User: The target is an MmcQ/YjbR family DNA-binding protein from Actinomycetes.

Target sequence: MAGWDDVRRIALDLPGVVEEDNGRTLSWRVGSTAFAWQRVLRRAERELLGGTAPEGPALGLRTADPAVVDALVLAQPDVYFTVAGYGVHPMVLLRVEAAAVEELDEALTEAWLCRAPRRLREELLGG

Starting minibinder: MKKEELAEELHETLRAVLRAALDSDGIFSFRFTVGGFPASGSVEFKKGLSRKEKAELVDEILDDKSDEFMKWLKKR

Co-folded model of the target and the binder:
Amino acid sequence: MAGWDDVRRIALDLPGVVEEDNGRTLSWRVGSTAFAWQRVLRRAERELLGGTAPEGPALGLRTADPAVVDALVLAQPDVYFTVAGYGVHPMVLLRVEAAAVEELDEALTEAWLCRAPRRLREELLGG
Amino acid sequence: MKKEELAEELHETLRAVLRAALDSDGIFSFRFTVGGFPASGSVEFKKGLSRKEKAELVDEILDDKSDEFMKWLKKR
């Protein structure tokens, strides 16, 4: 199963990615835009999630649109989730410790593709 | 703005507040409004605090603001 070292390695291997450490959480940007971040679950959110809340932060990921969020949660509810009543932005939360490394690689790459400028997308895709 | 949009906007605002606080020394103050919910606070950082220690102090304040926001949201 995956860990935060896997997240960092995969994100930093993507073109143009900068890791930002604000002393509490890590985030990964391409250009001026974050595509992935450590999402701290606040006290009220942890209460809503109950026993399904991860012990530490979740991995926040940008998606192409809100429909992708619904599809991910439906297909793999043990891996992907949202906090109920939050967010109409195309973003999903992922439990890192529940994900296979291959799933993490795909998720981070898809999130990066949502934010990366065309030049960097072409570099990744061999364009 | 829908309630779901306000909640995520609050989260993003709190992340920005935390980032700004961690780059600060001495007294850090913040003020914001999300969808009509006003919030402000301050914290004084003693000399020698690590970024981790600063984050712990600020997280307590941010959890309090999130709790206040949730109560405010339910009353609407």

Every structure and effect discussed here comes from comparing computed predictions, not from measurement.

As a first step, does the D67Q variant outperform the starting binder?

Model: No, it is predicted to underperform. The change removes a negative charge from the binder's second helix. Neither version can be placed reliably on the target, so contacts cannot explain the difference. The starting design remains the template, the best design so far, on which the next change is made.

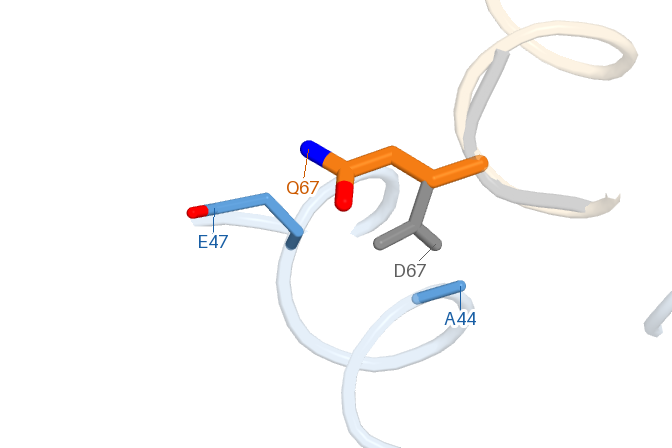
D67Q near target A44 and E47, with the old binder laid onto the new pose, the old side chain gray, the new one orange and target residues blue. Here and below, any dashes link polar atoms that lie close in one sampled model; the text follows the consensus of the predictions, so the two can differ.

User: How does R15E affect the binder's recognition of the target?

Model: Predicted recognition improves greatly. With R15 in its first helix, the binder has no dependable placement. With E15 it docks, and the glutamate forms salt bridges with target R24 and R42 while resting against R24. The likely reason is that an arginine here is repelled by those two target arginines, whereas a carboxylate attracts both. R15E enters the template.

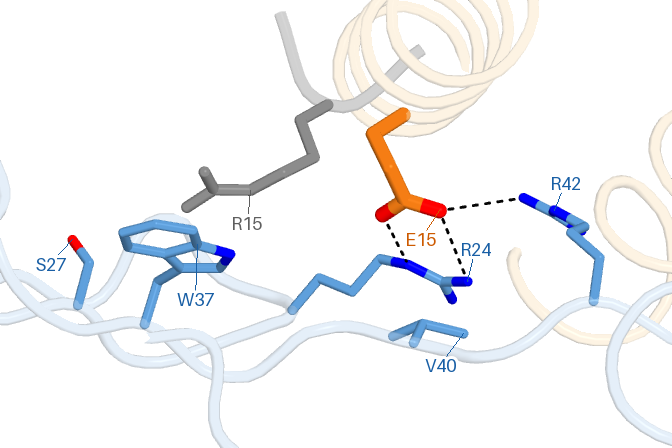
R15E with target R24, S27, W37, V40 and R42.

User: With R19W, is binding tightened or loosened?

Model: Loosened, according to the prediction. Both arginine and tryptophan at this first-helix position lie against target N22, so the contacts do not account for the loss. A bulky aromatic ring may simply suit that polar loop less well than a flexible, charged side chain. The template keeps R19.

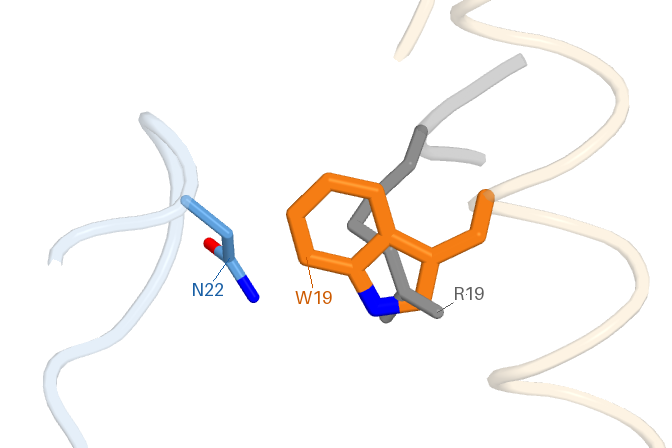
R19W beside target N22.

User: If the template acquires D63T, which way does binding move?

Model: Sharply downward, in the prediction. D63, on the binder's second helix, forms a salt bridge with target R42, hydrogen bonds to the backbone of target R43 and sits against that residue. With threonine, the binder's placement becomes uncertain. Threonine can hydrogen bond, but it presumably cannot replace a carboxylate that engages both a positive charge and the neighbouring backbone. D63 stays.

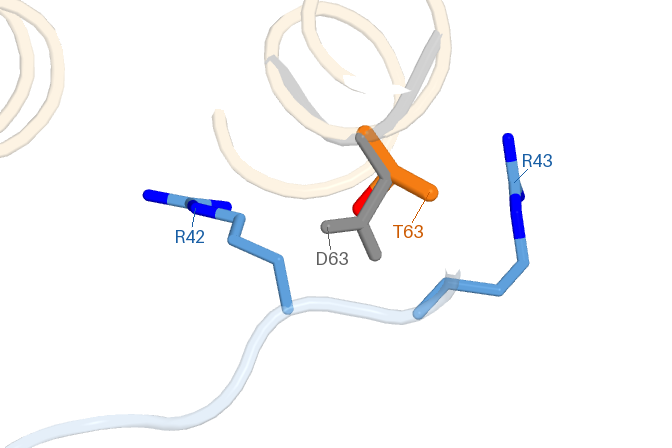
D63T laid onto the earlier design's pose, with target R42 and R43.

User: I'm thinking about E8F for the binder. Is it worth it?

Model: Probably, yes. A large gain in binding is predicted. E8, in the first helix, makes a salt bridge with target R39 and touches target M91. Phenylalanine gives up the bridge but nestles against target G85, Y86, H89 and M91, a patch that appears to reward a broad, nonpolar ring more than a charge.

Contacts shift elsewhere too. Binder R51 gains a hydrogen bond to the backbone of target N22, and binder A55 meets target R24. Meanwhile, binder E15 and R19 lose their close packing with target R24 and N22, respectively. E8F joins R15E in the template.

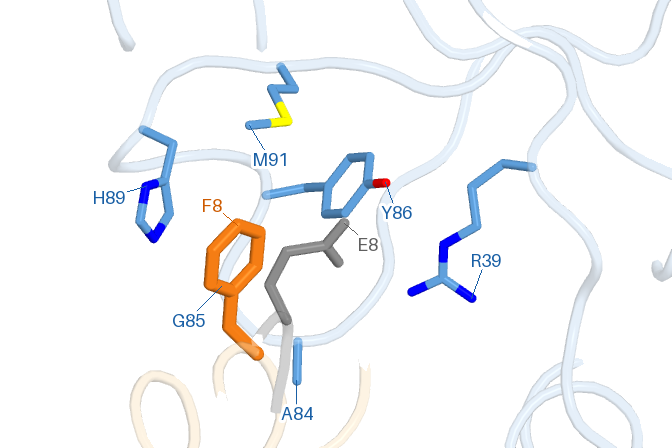
E8F among target R39, A84, G85, Y86, H89 and M91.

User: Does the D59Q variant outperform the template at binding?

Model: No, it is expected to underperform badly. D59, in the binder's second helix, forms salt bridges with target R24 and R42, plus a backbone hydrogen bond with R42. The glutamine variant has no trustworthy docking arrangement. An amide is polar but neutral, which suggests that this arginine pair needs the charge, although glutamine's extra length could also matter. The template retains D59.

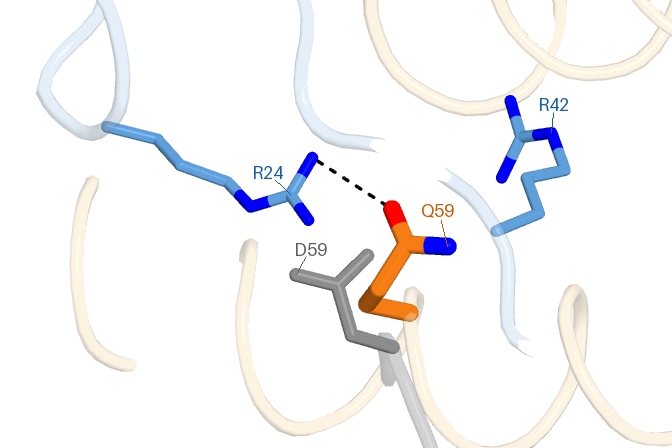
D59Q with target R24 and R42.

User: Can you help me understand what D63K does to recognition?

Model: Recognition suffers severely in the prediction. The aspartate's salt bridge to target R42 and its hold on the backbone of target R43 give way to a complex with no clear orientation. Lysine would bring a positive charge close to two arginines, so repulsion probably compounds the loss of the carboxylate. The change is dropped.

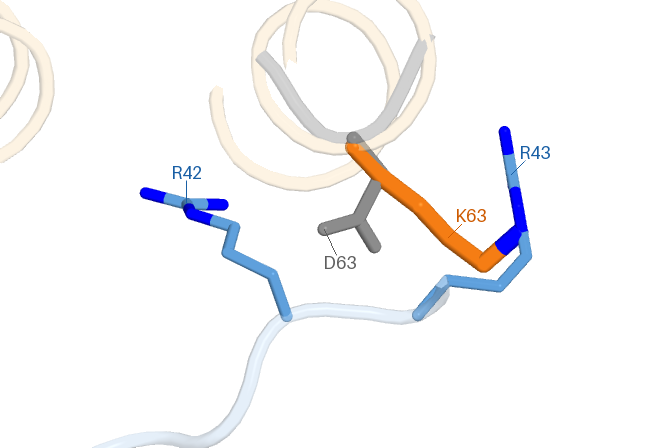
D63K superimposed on the earlier design's pose, beside target R42 and R43.

User: Does F8L tighten or loosen binding?

Model: It loosens the modelled binding. Leucine still reaches target H89 and M91 but misses G85 and Y86, which phenylalanine also covers. Binder E4 loses its contact with target A84 as well. Being hydrophobic seems to be only part of the requirement, with the larger, flat ring spanning more of the patch. F8 stays in the template.

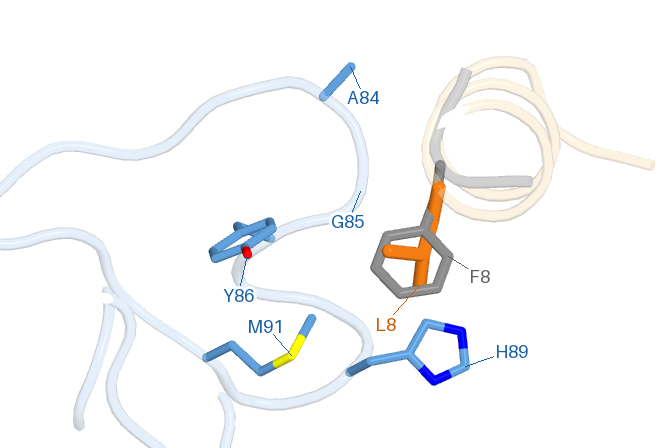
F8L with target A84, G85, Y86, H89 and M91.

User: Suppose the template takes on D63G. Where does binding go?

Model: A long way down, by the computed comparison. Glycine has no side chain to take over the aspartate's contacts with target R42 and R43, and the binder again lacks a reliable position. Glycine may also destabilise the helix. Since threonine, lysine and glycine all fare poorly, though, the simplest inference is that the missing carboxylate is the shared problem. D63 is kept.

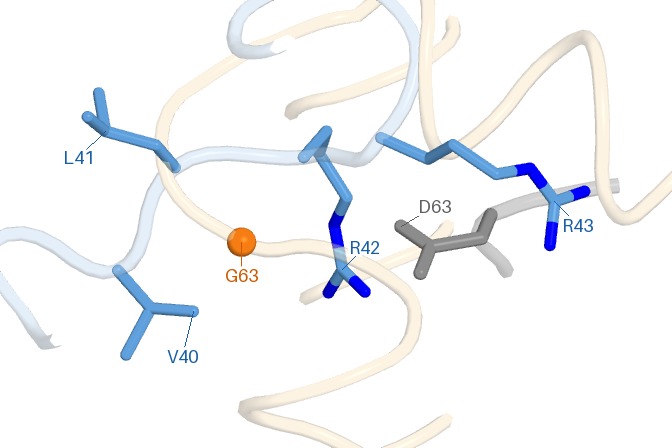
D63G laid onto the earlier design's pose, with target V40, L41, R42 and R43.

User: What about E4N? Is that worth making?

Model: Not for binding, as essentially no difference is expected. This residue sits near the start of the binder's first helix and leans on target A84 as either glutamate or asparagine. That contact does not appear to need a negative charge. The template keeps E4.

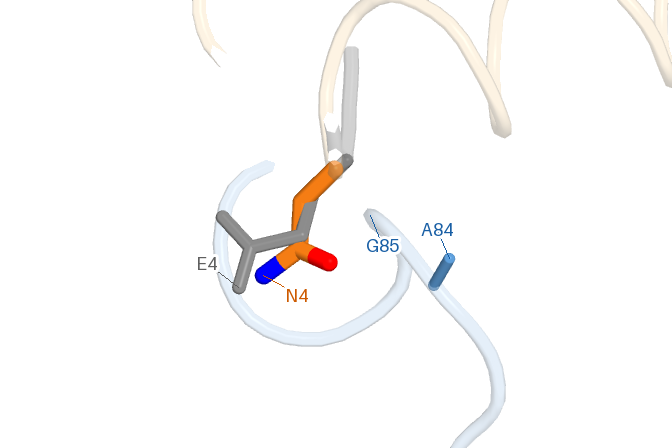
E4N next to target A84 and G85.

User: Does R51A bind better than the template?

Model: No, the two are predicted to perform alike. R51, on the binder's second helix, hydrogen bonds to the backbone of target N22. Alanine loses that bond and sits against target G23 instead. Either the bond contributes little or the new contact makes up for it. R51 remains.

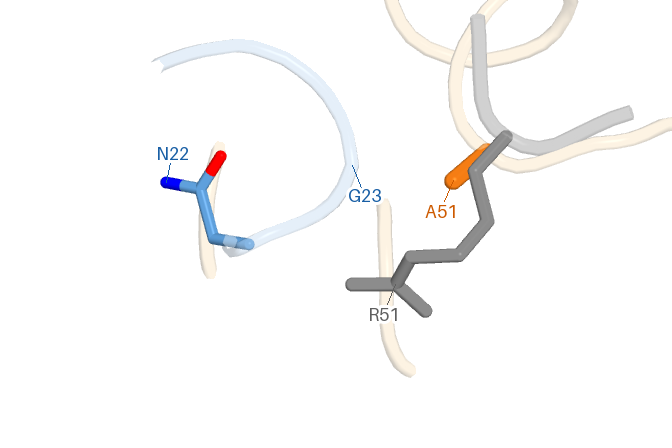
R51A by target N22 and G23.

User: What effect does D64Q have on how well the binder recognises the target?

Model: Computed recognition looks essentially the same. D64, in the second helix, forms a salt bridge with target R43, whereas glutamine only grazes that arginine. The bridge therefore seems dispensable, in contrast to the contacts of neighbouring binder D63. A salt bridge can contribute little when water solvates the separated charges about as well. The template is unchanged.

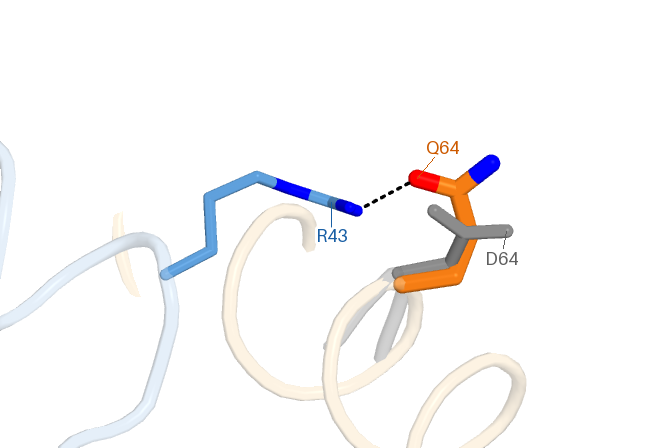
D64Q beside target R43.

User: Is binding tighter or looser with D59W?

Model: Much looser, as modelled. Tryptophan lies against target R24, V40 and R42, but the aspartate's salt bridges and backbone hydrogen bond are gone. Target R24 also loses its salt bridge with binder E15 and its contact with binder L18.

Along the first helix, binder E4 moves from target A84 to V88, while binder A7 and L14 pick up target A84 and R42, respectively. The added packing apparently cannot repay the loss of charge pairing around the arginines. D59 stays.

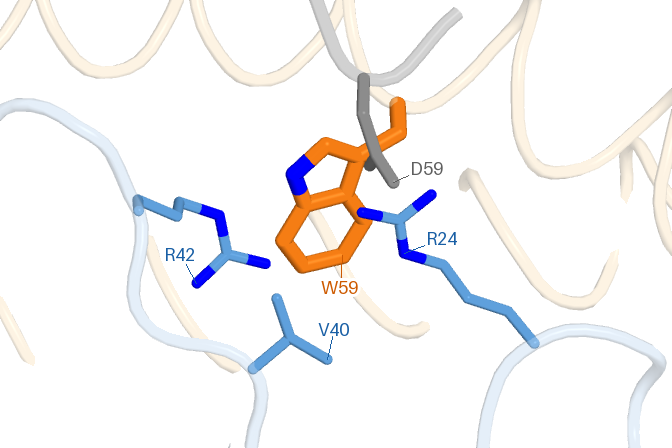
D59W with target R24, V40 and R42.

User: If the template has D59T instead, in which direction does binding move?

Model: Steeply downward, the prediction says. Threonine only brushes target R24, where aspartate bridges both R24 and R42. Binder L14 gains contact with target R42, but binder L62 loses it, and binder D63 loses its hydrogen bond to the backbone of target R43. Glutamine, tolerable in many helices, bulky tryptophan and small threonine all fall far short here, which points to charge more than size. The template again keeps D59.

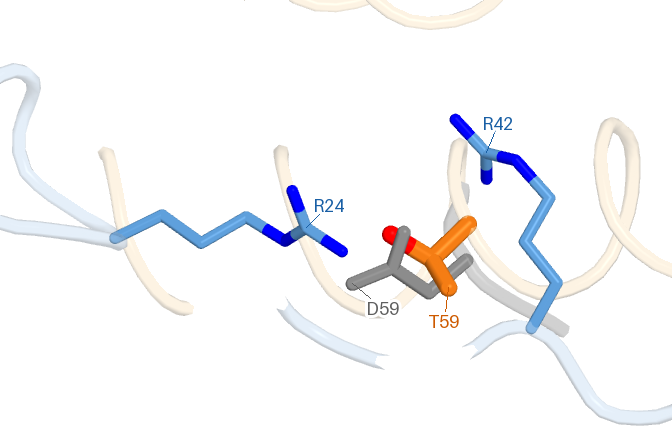
D59T near target R24 and R42.

User: I'm considering M70Y. Is it worthwhile?

Model: Probably, yes, since binding is predicted to improve. M70, toward the end of the binder's second helix, scarcely reaches A44 and L48 on a target helix. Tyrosine settles against both, plausibly because its broad ring covers these nonpolar side chains better than slender methionine does.

In the first helix, binder A7 replaces E4 in contacting target A84, and the backbone of binder F8 gains a hydrogen bond with the backbone of that same target residue. These shifts may contribute as well. M70Y is carried into the template.

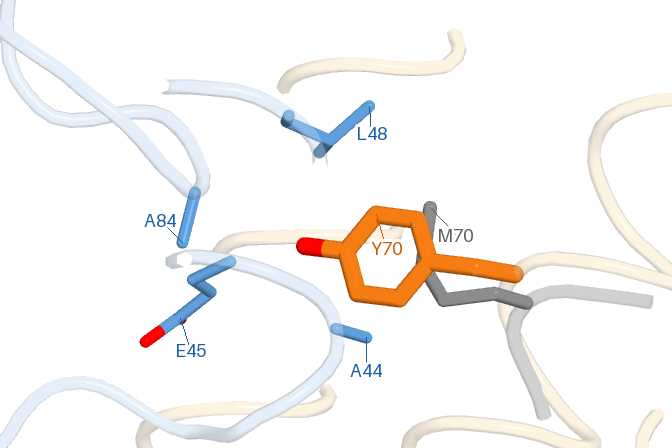
M70Y with target A44, E45, L48 and A84.

User: Does the D64E variant outperform this template?

Model: No, their predicted binding is about equal. Glutamate keeps the negative charge, yet makes only glancing contact with target R43 in place of the aspartate's salt bridge. As with glutamine at this position, losing the bridge has no evident cost. D64 is retained.

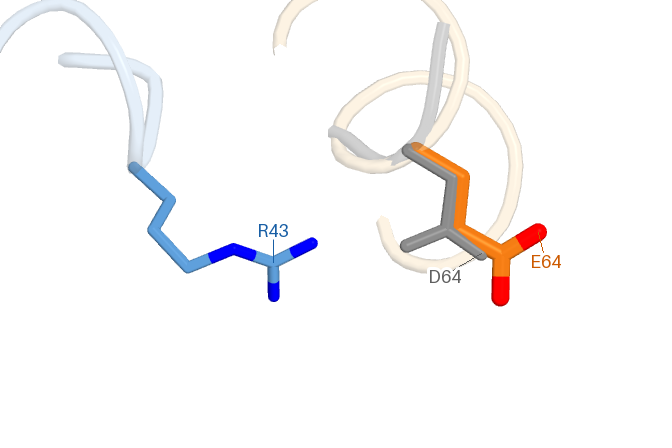
D64E beside target R43.

User: How does recognition of the target respond to L14R?

Model: It is predicted to suffer greatly. L14, in the binder's first helix, has only marginal contact with target R42, yet the arginine variant cannot be docked with any certainty. So slight a contact hardly explains the loss. The new positive charge may repel target R42, or removing leucine may disturb the packing between the binder's helices. L14 stays.

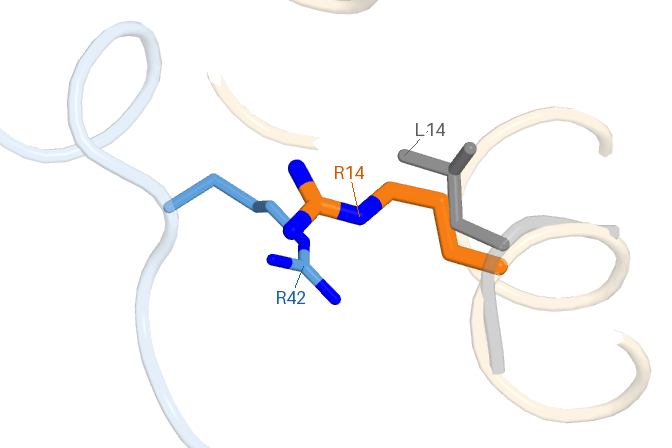
L14R laid onto the earlier design's pose, with target R42.

User: Which design comes out best overall?

Model: The template carrying R15E, E8F and M70Y. Its predicted binding is far better than that of the starting design, and its interface is modelled with confidence.

Final sequence: MKKEELAFELHETLEAVLRAALDSDGIFSFRFTVGGFPASGSVEFKKGLSRKEKAELVDEILDDKSDEFYKWLKKR

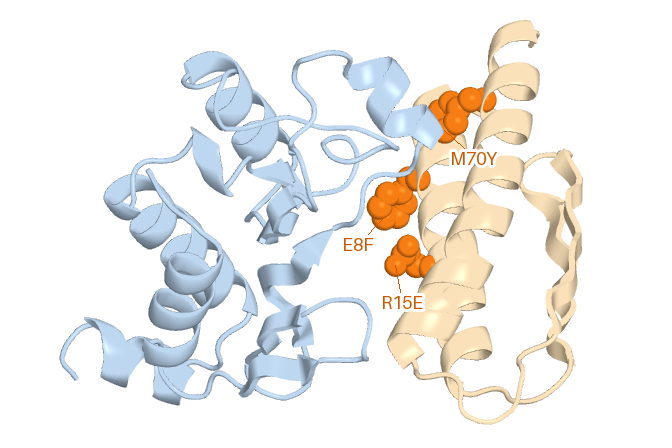
The whole final complex, with the target pale blue, the binder pale orange and the side chains that differ from the start as orange spheres.

User: What does this target want from a binder?

Model: The predictions favor a cluster of acidic side chains facing target R24 and R42. Binder E15 and D59 each pair with both arginines, from different helices, while binder D63 engages target R42 and the backbone of target R43.

They also favor aromatic rings at two further sites. At binder position 8, phenylalanine covers target G85, Y86, H89 and M91, and ranks above both leucine and glutamate. At binder position 70, tyrosine suits target A44 and L48 better than methionine does.

Binder positions 4, 51 and 64 tolerate the changes tried, even where a hydrogen bond or salt bridge disappears, so a visible contact is not necessarily an important one. The predictions argue against tryptophan at binder position 19 and, on evidence from the unreliably docked starting design alone, glutamine at 67. Above all, they favor keeping the carboxylates at binder positions 59 and 63 and avoiding positive charge at 14, 15 and 63, close to the target's arginines.